# Substitutions in an antibody Fv against a muconolactone isomerase domain-containing protein

Our target was a muconolactone isomerase domain-containing protein from Flammeovirga: MKFIVEIILPEVLDQELIDLLPSQYQEIGEMMNEGIISSFMLSDNAQRAWITIDATSEEEVDNILAAFKLYDFVDMKIMELSIAEMASPTVPTFSLN

We started from this Fv, its heavy (HC) and light (LC) chains each numbered sequentially: VH: EVQLQQSGAELVRPGALVKLSCKASGFTRSPRSFHWVKQRPEQGLEWIGWIIPKTGKTIYDPRFRGKASITADTSSNTAYLQLSSLTSEDAAVYYCATRVGGRRFLLEYWGQGTTLTVSA VL: DIQMTQSPSSLFASLGGKVTITCKASQDIDDLLAWFQHKPGKGPRLLIHYADRLEPGIPSRFSGSGSGRDYSFSISNLEPEDIATYYCLQRYNLPTFGGGTKLEIK

Every structure and binding outcome here was computed, and none was measured.

## HC Ile52Leu + HC Arg103Phe + LC Tyr50Asn

Our model suggested that these three substitutions together enhanced recognition of the target. In CDR-H3, HC Arg103 had rested against target Ile78, whereas phenylalanine settled on Met76, a plausible nonpolar partner for its ring. HC Leu52 kept isoleucine's contacts with target Asp72 and Phe73. LC Asn50 gave up tyrosine's hydrogen bond to the target Met76 backbone and its packing against Lys77. No single change could take the credit, and this variant became our template, the design on which we built.

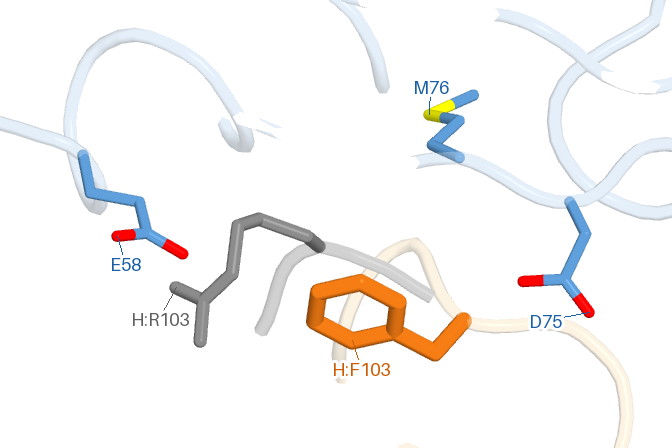
HC Arg103Phe near target Glu58, Asp75 and Met76, with the old binder overlaid on the new pose, the old side chain gray, the new orange and target residues blue. Dashes in these pictures mark polar contacts in a single prediction; some don't hold up in repeat predictions, and the text doesn't count them.

## LC Arg91Tyr

LC Arg91Tyr likely favored complex formation, according to the prediction. This CDR-L3 arginine had formed a salt bridge with target Asp75, and tyrosine found no lasting partner. Elsewhere, HC Arg32 and HC Arg99 gained hydrogen bonds to the target backbone at Ala66 and Tyr71, respectively, while contacts with target Phe73 and Asp62 dropped away. Perhaps that rearrangement outweighed the lost bridge. We carried the tyrosine forward.

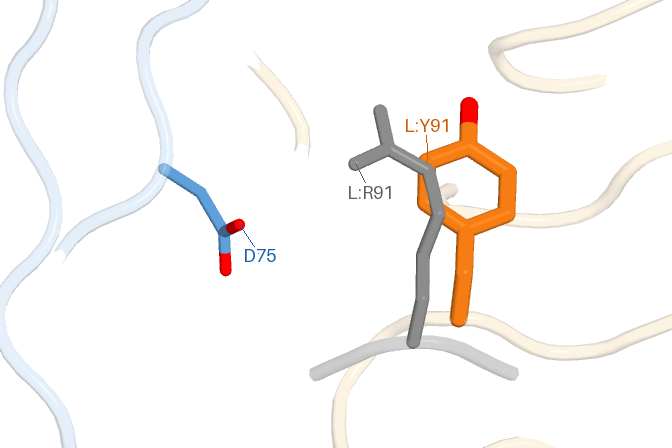
LC Arg91Tyr beside target Asp75.

## HC Arg32Ser

Predicted binding after HC Arg32Ser was about the same. In CDR-H1, serine still lay against target Tyr71 but lost arginine's salt bridge to Asp72 and hydrogen bond to the Ala66 backbone. A new hydrogen bond from HC Arg29 to target Tyr71 may have compensated. The template kept its arginine.

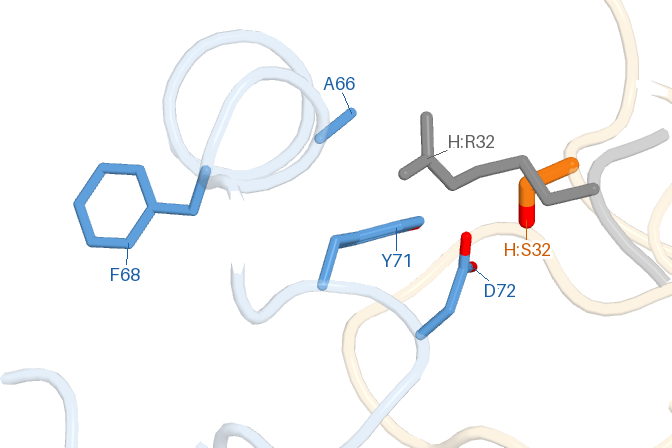
HC Arg32Ser with target Ala66, Phe68, Tyr71 and Asp72.

## HC Gly102Arg + HC Phe103Arg + LC Tyr91His

When we looked at this trio, the computed binding verdict was strongly unfavorable. HC Arg102 seemed well placed, forming salt bridges with target Glu58 and Asp62. But HC Arg103 only grazed the target strand where phenylalanine had covered Asp75, Met76 and Lys77, and LC His91 scarcely reached Asp75. HC Arg32 and HC Arg99 also lost their hydrogen bonds to the target backbone. The new charge pairs apparently could not repay those losses, and we kept the template.

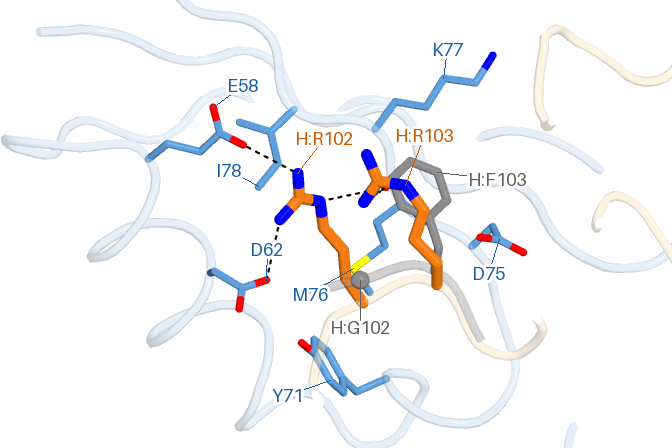
HC Gly102Arg + HC Phe103Arg among target Glu58, Asp62, Tyr71 and Asp75 through Ile78.

## LC Asp30Glu

LC Asp30Glu against the template was roughly a tie in modelled binding. The longer acid in CDR-L1 retained the salt bridge to target Arg48 and the backbone hydrogen bond to Lys77, although its salt bridge to that lysine disappeared. Keeping a negative charge near this basic patch may have been enough. Aspartate stayed.

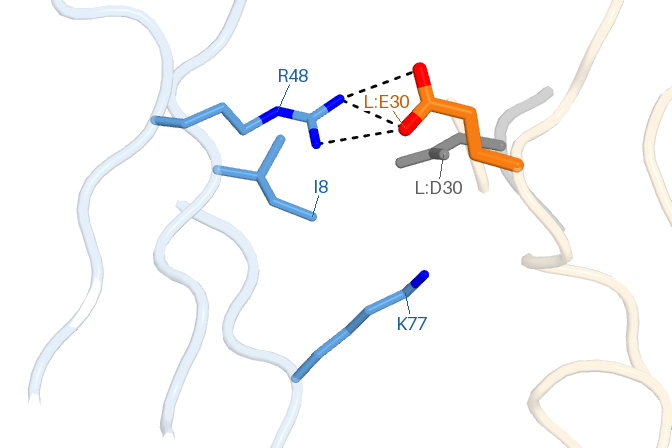
LC Asp30Glu with target Ile8, Arg48 and Lys77.

## LC Leu32Met + LC Asn50Ser

If this pair went ahead, the model predicted, the template would be outperformed as a binder. In CDR-L1, leucine had leaned on target Lys77 alone, while the flexible methionine reached Asp75 too. In CDR-L2, serine gave up only a glancing contact with target Lys77, and elsewhere HC Arg104 lost a hydrogen bond to the target Phe73 backbone. Broader packing was a plausible explanation, though neither substitution was tested alone. Both entered the template.

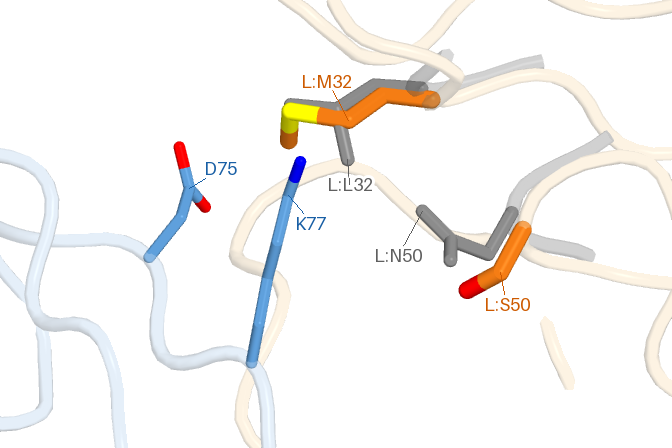
LC Leu32Met + LC Asn50Ser beside target Asp75 and Lys77.

## HC Arg104Gln

Our model suggested that HC Arg104Gln severely hindered recognition. This CDR-H3 arginine had stretched along target Asp72 through Asp75, holding Asp75 with both a salt bridge and a backbone hydrogen bond. With the shorter, neutral glutamine, the antibody could not be placed reliably. We inferred that charge and reach mattered here, and arginine remained.

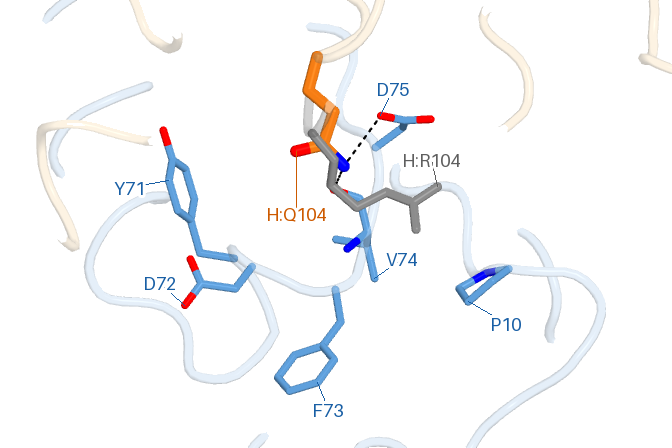
HC Arg104Gln with target Pro10 and Tyr71 through Asp75.

## HC Phe103Tyr + LC Met32Tyr

These two tyrosines likely disfavored complex formation, by our computation. LC Tyr32 preserved methionine's packing and added a hydrogen bond to target Asp75. HC Tyr103, however, held only target Lys77, letting go of Asp75 and Met76. Its hydroxyl may have fitted poorly, or the two rings may have competed for the same stretch of strand. We kept neither.

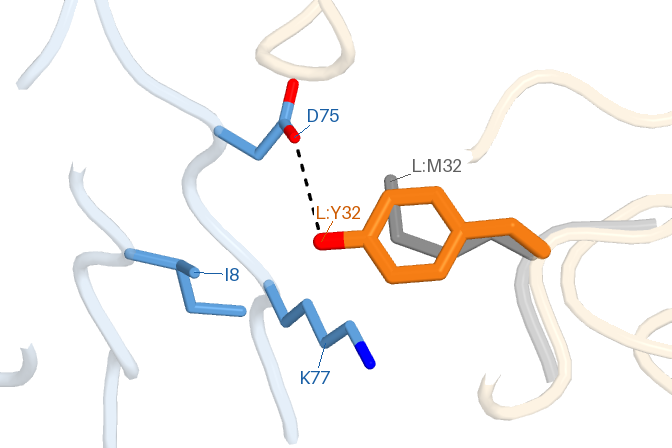
LC Met32Tyr with target Ile8, Asp75 and Lys77.

## HC Arg32Lys + HC Leu52Tyr + LC Asp30Trp

Predicted binding after these substitutions was much weaker. No trustworthy arrangement of the complex emerged, so we could reason only from the old contacts. HC Arg32 and HC Leu52 had both touched target Asp72, while LC Asp30 had paired with target Arg48 and Lys77. Removing that acid while adding two bulky rings may have been too disruptive, but we could not divide the blame. The template stood.

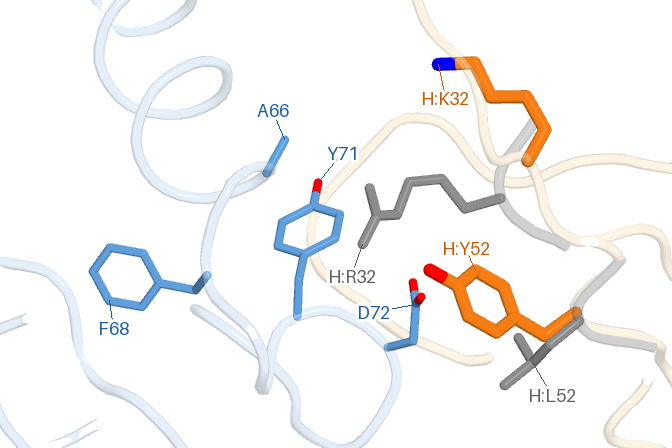
HC Arg32Lys + HC Leu52Tyr, overlaid on the earlier design's pose, with target Ala66, Phe68, Tyr71 and Asp72.

## HC Arg99Trp + HC Val100Phe + HC Phe103Val

For this CDR-H3 trio, the computed binding verdict was strongly unfavorable, and the antibody's placement became uncertain. Tryptophan could not reproduce the salt bridge from HC Arg99 to target Asp72, and valine offered less surface than HC Phe103 had laid on the target strand. HC Val100 had merely brushed target Asp62 and Tyr71. Any of the changes might have contributed, and none was retained.

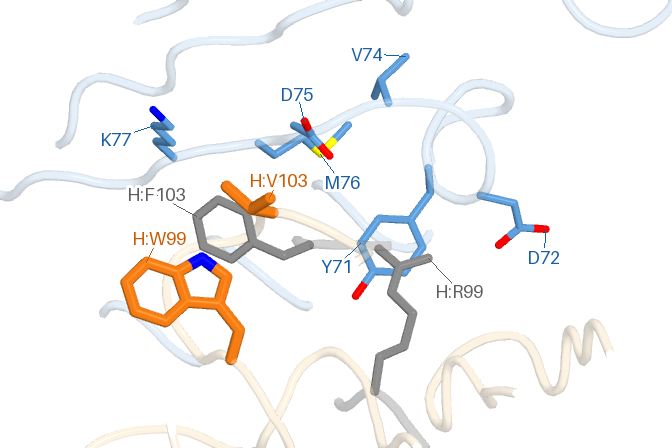
HC Arg99Trp + HC Phe103Val with target Tyr71, Asp72 and Val74 through Lys77.

## HC Arg29Leu + HC Arg99Ala + LC Met32Tyr

Between this variant and the template, the predicted binding advantage went to the template by a wide margin. The antibody sat differently. HC Leu29 touched target Glu59 in place of arginine's bonds to Asp62 and Asn63, and HC Ala99 lost hold of target Tyr71 and Asp72. LC Tyr32 stayed on target Lys77 and hydrogen-bonded to Glu6. The two arginines may have helped orient the antibody on the acidic surface. We left the template unchanged.

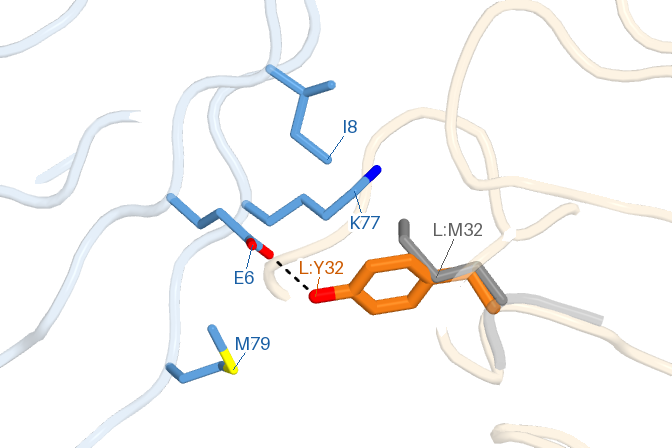
LC Met32Tyr with target Glu6, Ile8, Lys77 and Met79, the old binder overlaid on the new pose.

## HC Arg29Phe

If HC Arg29Phe went ahead, the template was expected to remain the better binder. The ring in CDR-H1 could replace neither the salt bridge to target Asp62 nor the hydrogen bond to Asn63, and it found no stable packing. The bridge from HC Lys57 to target Glu16 also vanished. The target helix facing HC Arg29 seemed to prefer a polar, positive partner, so arginine stayed.

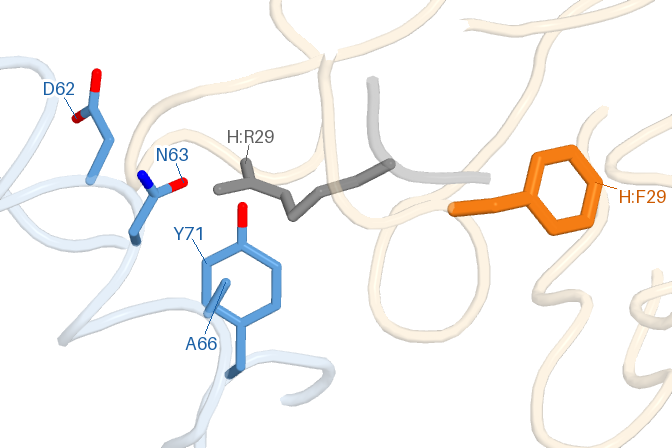
HC Arg29Phe with target Asp62, Asn63, Ala66 and Tyr71.

## HC Arg99Lys + HC Gly101Leu

Our model suggested that this pair did not appreciably affect recognition. HC Lys99 preserved the salt bridge to target Asp72 but lost arginine's contacts with Tyr71. HC Leu101 only skimmed that tyrosine, where glycine had made a backbone hydrogen bond. Set beside the tryptophan and alanine variants, this hinted that positive charge was the main requirement at HC position 99. We did not adopt the pair.

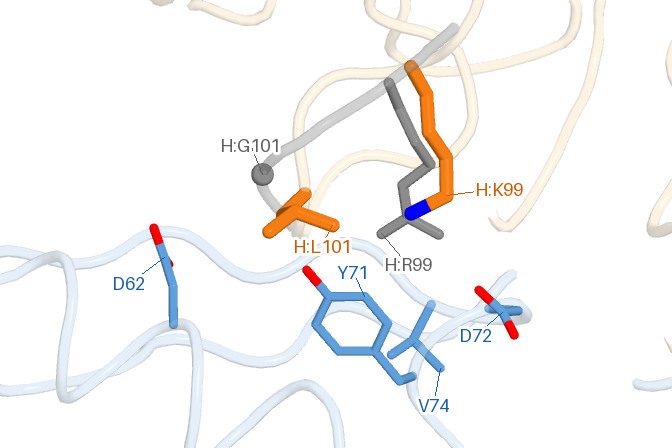
HC Arg99Lys + HC Gly101Leu with target Asp62, Tyr71, Asp72 and Val74.

## HC Leu52Trp + LC Arg53Ser

In the model, this combination likely disfavored complex formation. Tryptophan in CDR-H2 kept contact with target Asp72 and added Phe73. Serine in CDR-L2, though, surrendered arginine's salt bridge to target Glu58 and hydrogen bond to the Ile78 backbone. CDR-H3 also lost some packing on target Asp75 and Met76. Either the missing arginine or the added bulk could have been responsible, and the template stayed.

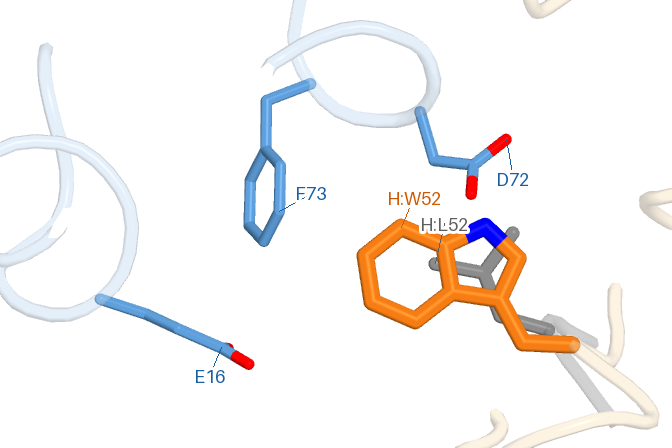
HC Leu52Trp with target Glu16, Asp72 and Phe73.

## HC Arg104Tyr

Computed binding after HC Arg104Tyr was far weaker. As with glutamine, the model found no dependable way to seat the antibody. Tyrosine offered size and a hydrogen-bonding group, but no positive charge for target Asp75. That strengthened our inference that the site needed a long, basic side chain, and we kept arginine.

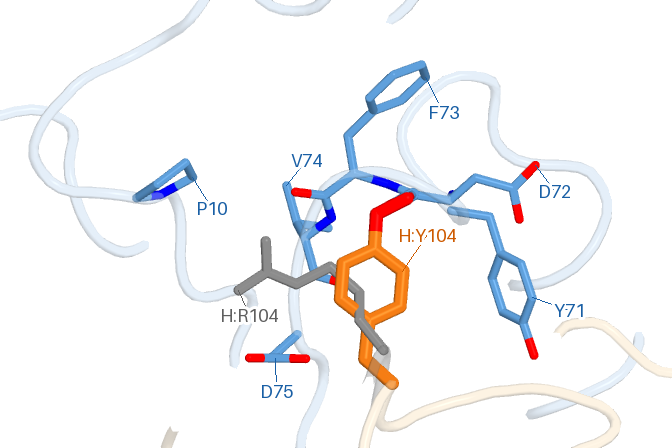
HC Arg104Tyr with target Pro10 and Tyr71 through Asp75.

## HC Arg32Trp

When we looked at HC Arg32Trp, the predicted binding verdict was strongly unfavorable. Tryptophan hardly reached target Asp72 and lost arginine's contacts with Ala66 and Tyr71. HC Lys57 and HC Gly102 also lost bonds to target Glu16 and Tyr71, respectively. Because serine had been tolerated here in an earlier template, bulk seemed a likelier cause than lost charge. Arginine remained.

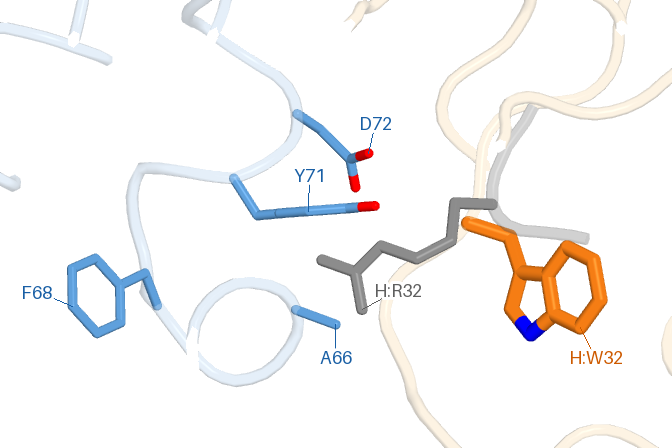
HC Arg32Trp with target Ala66, Phe68, Tyr71 and Asp72.

## HC Phe103Arg

HC Phe103Arg against the template gave the template a large advantage in predicted binding. Arginine made only fleeting contact with target Asp75 and Met76, where phenylalanine had covered both along with Lys77. Neighboring HC Arg104 lost some packing too. We had seen this substitution in company, and now it proved costly alone, suggesting that a flat, nonpolar ring suited this strand. Phenylalanine stayed.

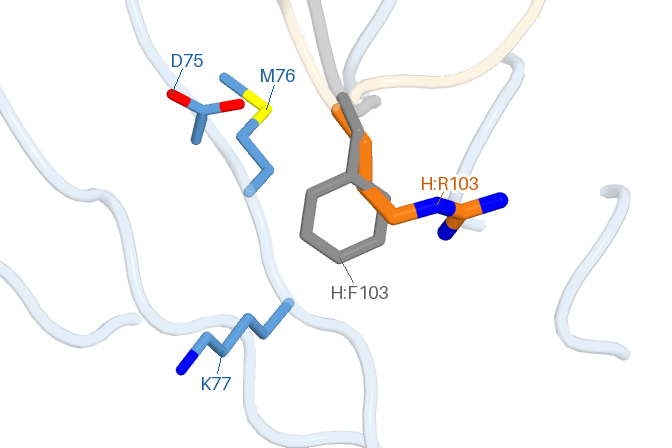
HC Phe103Arg with target Asp75, Met76 and Lys77.

## HC Val100Arg

If HC Val100Arg went ahead, the template was predicted to be outperformed as a binder. In CDR-H3, valine had lightly touched target Asp62 and Tyr71, and arginine made no persistent target contact, so the contacts did not explain the gain. Longer-range attraction to the target's acidic residues was one possibility. We kept the substitution.

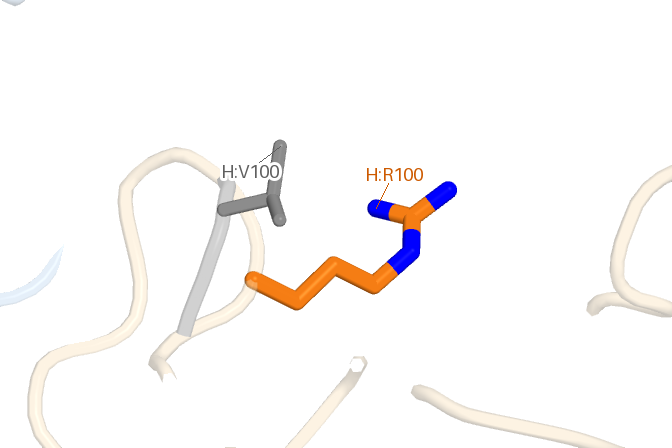
HC Val100Arg, with no target residue close enough to be drawn.

## The resulting design and what the predictions favored

That variant was our best overall, with much stronger predicted binding than the starting Fv. It carried HC Ile52Leu + HC Val100Arg + HC Arg103Phe + LC Leu32Met + LC Tyr50Ser + LC Arg91Tyr.

Its sequence was: VH: EVQLQQSGAELVRPGALVKLSCKASGFTRSPRSFHWVKQRPEQGLEWIGWILPKTGKTIYDPRFRGKASITADTSSNTAYLQLSSLTSEDAAVYYCATRRGGFRFLLEYWGQGTTLTVSA VL: DIQMTQSPSSLFASLGGKVTITCKASQDIDDMLAWFQHKPGKGPRLLIHSADRLEPGIPSRFSGSGSGRDYSFSISNLEPEDIATYYCLQYYNLPTFGGGTKLEIK

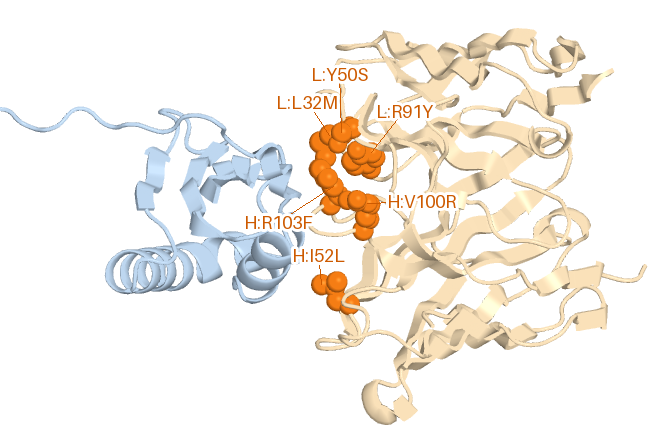
The whole final complex, with the target pale blue, the binder pale orange and side chains that differ from the start as orange spheres.

So what did this target want? The predictions favored basic side chains facing its acids, with nonpolar packing along its strand from Asp75 to Lys77. The clearest cases were HC Arg104 at target Asp75, HC Phe103 on Met76 and Lys77, and HC Arg29 near Asp62 and Asn63. Combined substitutions gave more tentative support to a positive charge at HC position 99 for target Asp72, to LC Arg53 for Glu58, and to flexible LC Met32 on the strand. Either acid served at LC position 30, opposite target Arg48. LC Tyr91 and HC Arg100 were favored even without lasting target contacts.

The predictions argued against neutral replacements for HC Arg104, arginine in place of HC Phe103, and bulky rings at HC positions 29 and 32. They also cautioned against judging a substitution by a new salt bridge or hydrogen bond alone, without checking what the rest of the interface had given up.